Side-chain changes in a nanobody against acyl carrier protein

The surface this nanobody covers is a mostly helical face of an Actinomycetota acyl carrier protein, where leucines and valines sit among polar and acidic residues, with loops alongside.

Target sequence: MTTVAEPAQLHDLIADVLDLDPGTVTDADTPATLPAWTSLRHLQLVVTLEEVYAVSFAYEEVRDVPSIGFLRDLLRGKGAAV

Starting nanobody: QVQLVESGGGLVQAGGSLRLSCAASGLTISNFVNGWFRQAPGKEREFVAAISLKGNLFYADSVKGRFTISRDNSKNTQYLQMNSLKPEDTAVYYCAALRVTRGSASSIRDYWGQGTQVTVSS

Computed backbone of the complex, before any changes:
Amino acid sequence: MTTVAEPAQLHDLIADVLDLDPGTVTDADTPATLPAWTSLRHLQLVVTLEEVYAVSFAYEEVRDVPSIGFLRDLLRGKGAAV
Amino acid sequence: QVQLVESGGGLVQAGGSLRLSCAASGLTISNFVNGWFRQAPGKEREFVAAISLKGNLFYADSVKGRFTISRDNSKNTQYLQMNSLKPEDTAVYYCAALRVTRGSASSIRDYWGQGTQVTVSS
Repeated sequence: MTTVAEPAQLHDLIADVLDLDPGTVTDADTPATLPAWTSLRHLQLVVTLEEVYAVSFAYEEVRDVPSIGFLRDLLRGKGAAV
Repeated sequence: QVQLVESGGGLVQAGGSLRLSCAASGLTISNFVNGWFRQAPGKEREFVAAISLKGNLFYADSVKGRFTISRDNSKNTQYLQMNSLKPEDTAVYYCAALRVTRGSASSIRDYWGQGTQVTVSS
């Protein structure tokens, strides 16, 4: 049986970092679709994800993030329950 | 009142070194992600280096191996050691104390210094 991860938890965290309303973020969103996703907010997002999910990123892994879905997959690959 | 004050900028020849300091008051830097950004004329502000709350170090590719970020919590001060400077490092350098969200809204805000000019001559 395939268990789908609860997307609202990750989405709510990302929305908070970007100063966006809850429920406005989807896995399909990108830096191009979310103007609030600036380089400053990107750094804040990366280090927030490290803290919340107890993972470590190399900058090269997260420098080019094509979508929130990509971030979810990266977190899953590091053992996060997302 | 929160204040971040950069110092240590100036004019230096290519190949030289500078050490930037960022002294904080009104906040405790160990509660923030500490970082440096820079902005050259006509360009967007770009990431240089950061220290996470866990102490993980992040560097832009353009400065990796040449710059070292550090902090001294007892002096509430972060530092950027810049070695092997190049003309393309010329910019205004800003220190930052960036908020971290821990699963709920935080009253802690992002804070920025006023910037310090670094000019690297050929």

All structures here are computer models, and the binding effects are predicted from them, not measured. Numbering is sequential along each chain and follows no antibody scheme. Changes are always in the binder, and each mutant is built on the template, meaning the best design so far. The first template is the starting nanobody, which cannot be placed reliably on the target.

1. F58Y+Y59R is predicted to bind about as well as the template, so neither CDR2 change is kept. The added hydroxyl lets binder Y58 hydrogen-bond to target E50, while binder R59 finds no lasting partner. Without a dependable starting pose, there are no earlier contacts to compare.

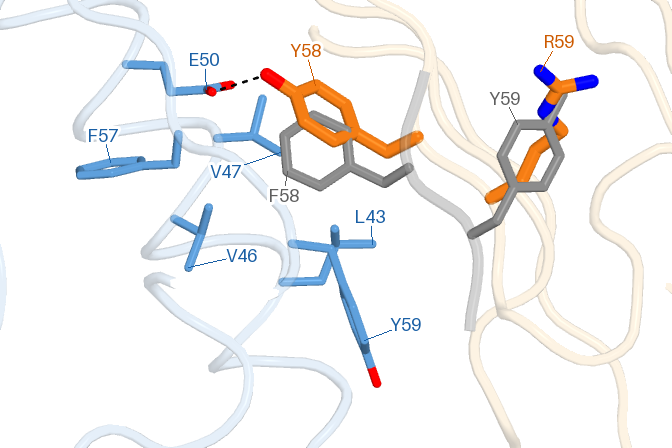
F58Y+Y59R near target L43, V46, V47, E50, F57 and Y59, with old side chains gray, new ones orange and target residues blue. These views use one predicted model apiece and draw its polar contacts as dashes; the text goes by what most predictions agree on, which may be fewer bonds.

2. Y59D+R99N is neither favored nor disfavored by the calculation. Binder D59 in CDR2 only grazes the target's own Y59, and N99 in CDR3 just reaches target Q44. The template stays.

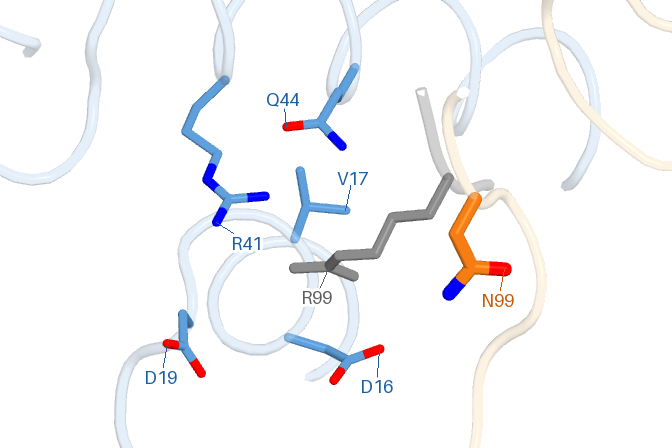
R99N with target D16, V17, D19, R41 and Q44.

3. Y59F leaves predicted binding about the same and is dropped. The ring, now without its hydroxyl, makes only glancing contact with target Y59. Basic, acidic and nonpolar replacements at this position have all made little difference.

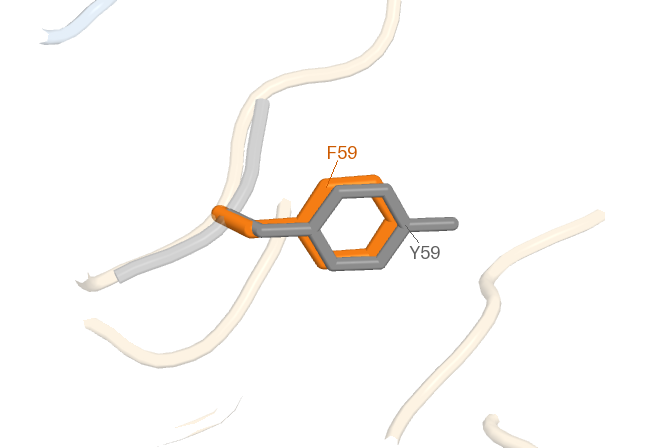
Y59F, with no target residue close enough to draw.

4. L53N+K54I comes out level with the template by the score and is not retained. In CDR2, N53 brushes target E51 and I54 brushes target V55. The pairings are chemically reasonable, but presumably too light to anchor the loop.

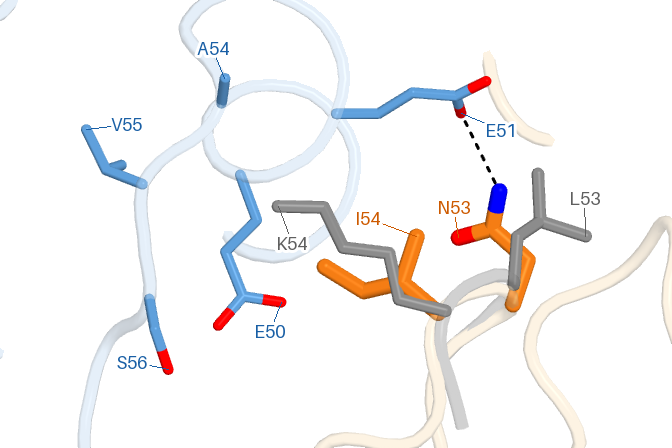
L53N+K54I with target E50, E51, A54, V55 and S56.

5. S104N has no appreciable predicted effect. The longer polar side chain in CDR3 forms no persistent contact with the target, and serine stays.

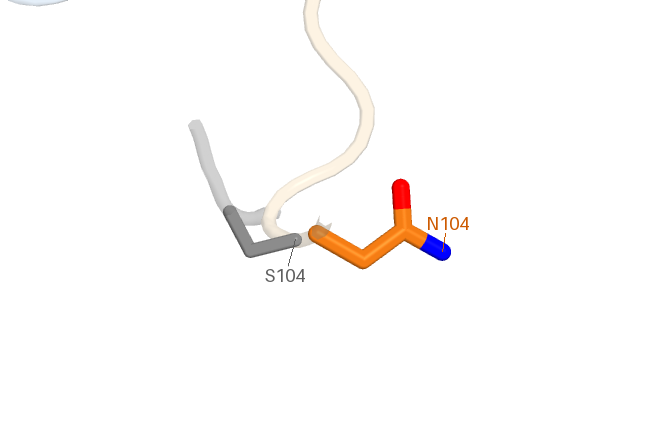
S104N, with no target residue near enough to show.

6. With A105G, predicted binding is again essentially unchanged. The change removes a methyl group from CDR3, and the glycine does not engage the target consistently. The starting sequence remains the template.

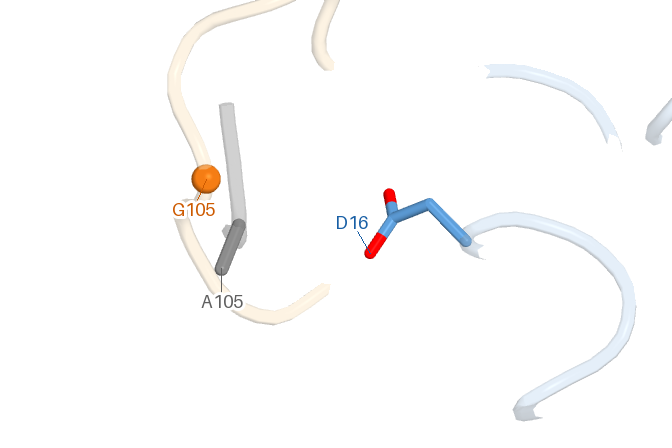
A105G with target D16.

7. S52M+I108V is predicted to bind far better and becomes the template. In CDR2, M52 now rests against target L43, whereas V108 in CDR3 has no stable contact. A long, flexible, nonpolar side chain suits a leucine surface better than a small hydroxyl does, so methionine is the likelier cause. Neither change is tested alone, however, and both go forward.

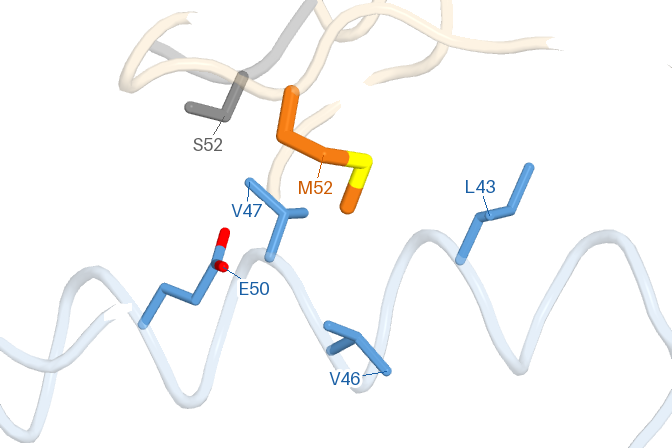
S52M with target L43, V46, V47 and E50.

8. N56Y+R99S is strongly disfavored by the calculation and is discarded. In the template, N56 in CDR2 hydrogen-bonds to the backbone of target F57, while binder R99 has no regular partner. The mutant can no longer be placed with confidence. Replacing a compact, backbone-binding amide with a bulky ring is a plausible cause, though an indirect effect of R99S cannot be excluded.

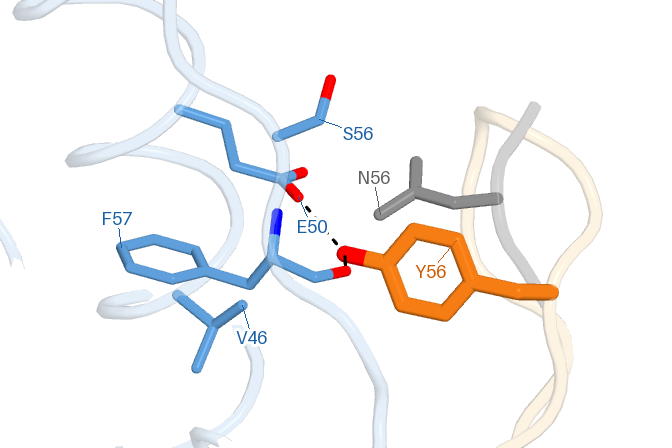
N56Y with target V46, E50, S56 and F57.

9. F58Y+S106G is predicted to improve binding, and both changes enter the template. Binder F58 already lies against target V46, A58, Y59 and V62. Tyrosine keeps those contacts, adds target L43 and hydrogen-bonds to the backbone of target F57. In CDR3, G106 lightly touches target L13, D16 and T48, where serine had no lasting contact, and binder V108 settles against target Q44. Either change could contribute. F58Y brought no gain in mutant 1, so any benefit from it may depend on an established pose or on the accompanying change.

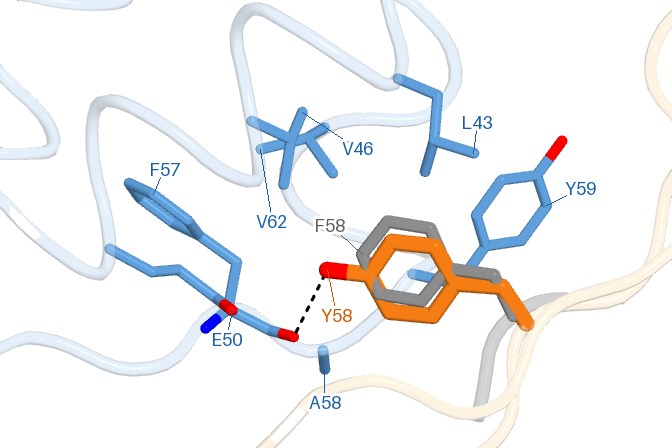
F58Y with target L43, V46, E50, F57, A58, Y59 and V62.

10. N56D+A105G is roughly equal to the template by the score and is not kept. Binder D56 loses the hydrogen bond to the target F57 backbone and only skims F57 and A58. Binder G105 gives up alanine's faint contacts with target L13 and D16. Meanwhile, binder R102 gains packing and a hydrogen bond to the backbone at target E51, which may compensate. Losing the N56 bond is therefore probably not the whole explanation for mutant 8.

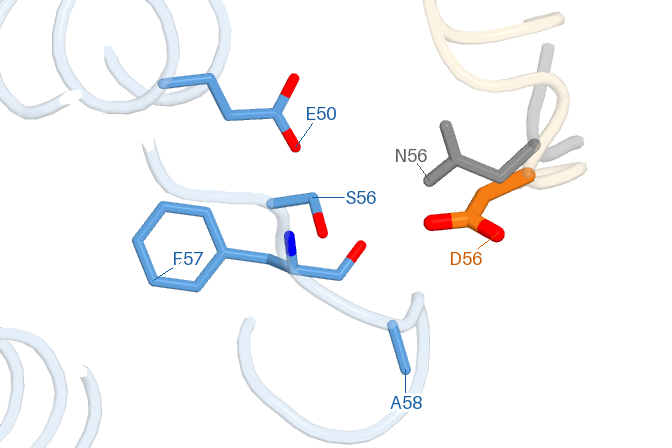
N56D with target E50, S56, F57 and A58.

11. D110T is predicted to strengthen binding and joins the template. Aspartate at this CDR3 position hardly reaches target Q44, but threonine hydrogen-bonds to it. Binder L98 also gains packing against target L43 and Q44. Here the gain belongs to a single change. A neutral hydroxyl can donate to or accept from a glutamine amide, and shedding a negative charge may also help against an acidic target.

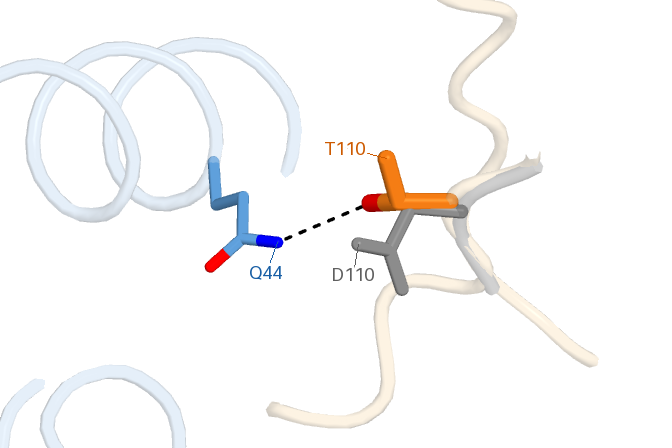
D110T with target Q44.

12. The calculation is indifferent to V33T+K54R, so the template stands. T33 in CDR1 sits against target V47, as the similarly shaped valine does. Binder R54 leans on target S56, which lysine only grazes. The backbone of binder V100 gains a hydrogen bond to target E51, but binder K64 comes close to the likewise positive target R63. These effects may cancel.

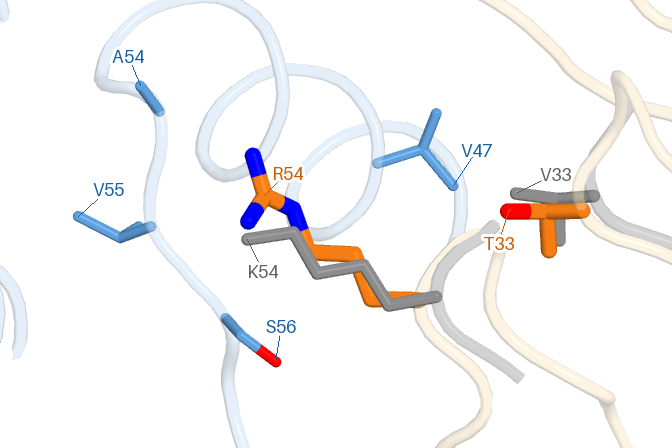
V33T+K54R with target V47, A54, V55 and S56.

13. Y58I+A105I is predicted to bind far worse and is rejected. Binder I58 retains only target Y59, losing V46, A58, V62 and the hydrogen bond to the F57 backbone. Binder I105 contacts target L13 just as alanine does. Elsewhere, binder F47 loses target Y59 and binder L98 loses target Q44, while binder M52 spreads onto target V46, V47 and E50 without rescuing the result. The tyrosine is probably the main loss, since isoleucine has neither its reach nor its hydroxyl, but the two changes are not separated.

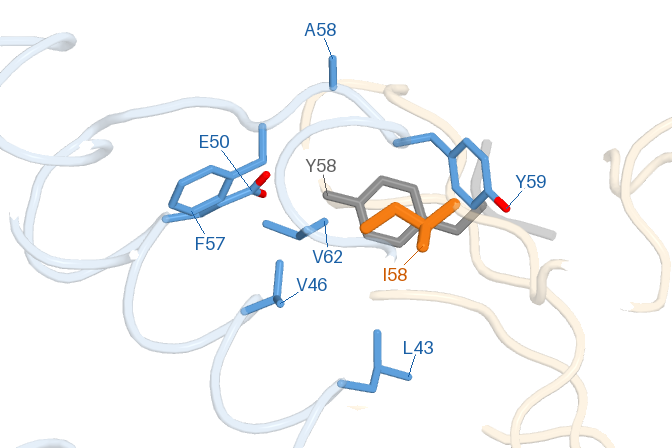
Y58I with target L43, V46, E50, F57, A58, Y59 and V62.

14. A105P makes little difference to predicted binding, and alanine stays. Proline keeps the contact with target L13, adds target V52 and forms a backbone hydrogen bond to target T48. Binder F47 loses its packing against target Y59, possibly offsetting those gains.

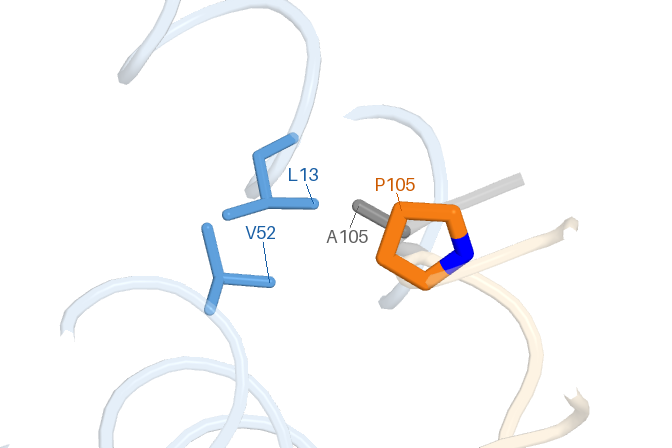
A105P with target L13 and V52.

15. K54R alone is on a par with the template by the score and is not adopted. Arginine again makes fuller contact with target S56 than lysine does, while binder L98 loses target Q44. As in mutant 12, the extra contact brings no net predicted benefit.

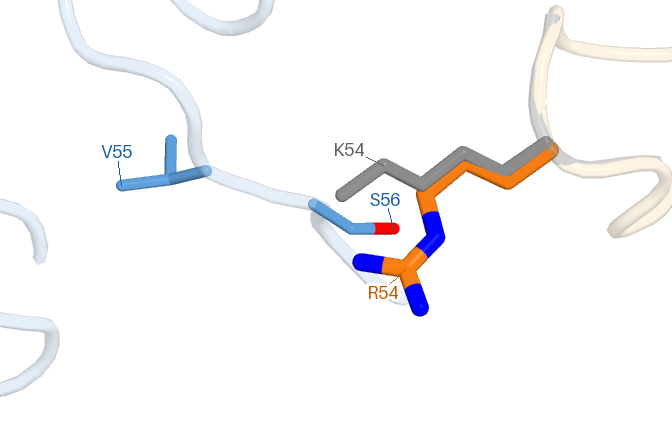
K54R with target V55 and S56.

16. L98I+S104V is predicted to bind no better or worse, leaving the template as it is. In CDR3, I98 keeps target L43 and trades target Q44 for V47, and binder Y58 picks up target L43. Binder position 104 has no steady partner as either serine or valine. This stretch of target helix seems to accept either leucine or its isomer.

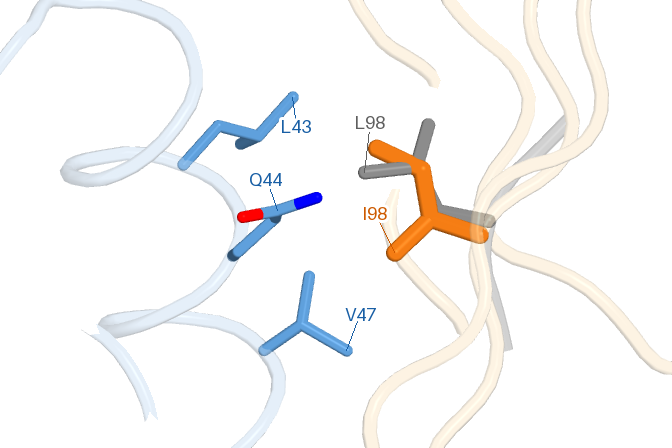
L98I with target L43, Q44 and V47.

The best design overall is mutant 11, which carries S52M+F58Y+S106G+I108V+D110T. It is predicted to bind far better than the start, and its interface is modelled with confidence.

Final sequence: QVQLVESGGGLVQAGGSLRLSCAASGLTISNFVNGWFRQAPGKEREFVAAIMLKGNLYYADSVKGRFTISRDNSKNTQYLQMNSLKPEDTAVYYCAALRVTRGSAGSVRTYWGQGTQVTVSS

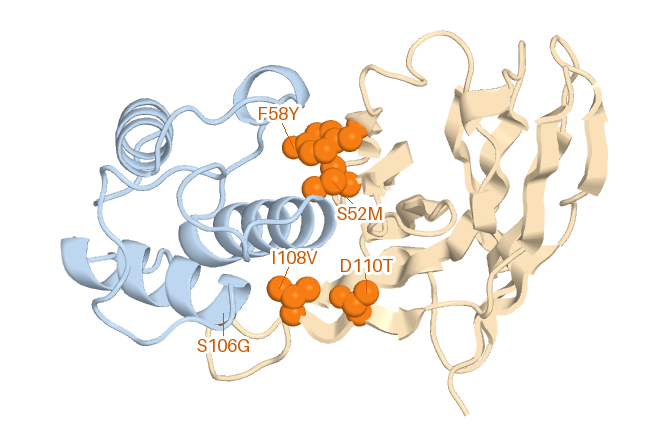
The final complex, with the target pale blue, the binder pale orange and side chains that differ from the start as orange spheres.

For this target, the predictions favor nonpolar cover over the helix bearing L40, L43, V46 and V47. Target L43 is the hub, met by binder F37, F47, A50, M52 and L98. Binder F37 and W112 cover target L40, and binder V33 and V100 cover target V47. At binder position 58, the preferred side chain is tyrosine, whose ring spans target V46, A58, Y59 and V62 while its hydroxyl can reach the F57 backbone.

Around that core, the models favor compact polar side chains: binder T110 for target Q44, and N56 for the target F57 backbone, although aspartate at 56 is tolerated alongside A105G. The framework adds salt bridges from binder D61 to target R63 and from binder K64 to target E60. Binder G106 and V108 are worth keeping with the changes they accompanied, though their separate contributions are unknown.

The predictions argue against a bulky ring at binder position 56 or a shorter aliphatic side chain at 58, with the caveat that each warning comes from a double mutant. The replacements tried at binder positions 54, 59, 104 and 105 offer no predicted gain, even where they add contacts.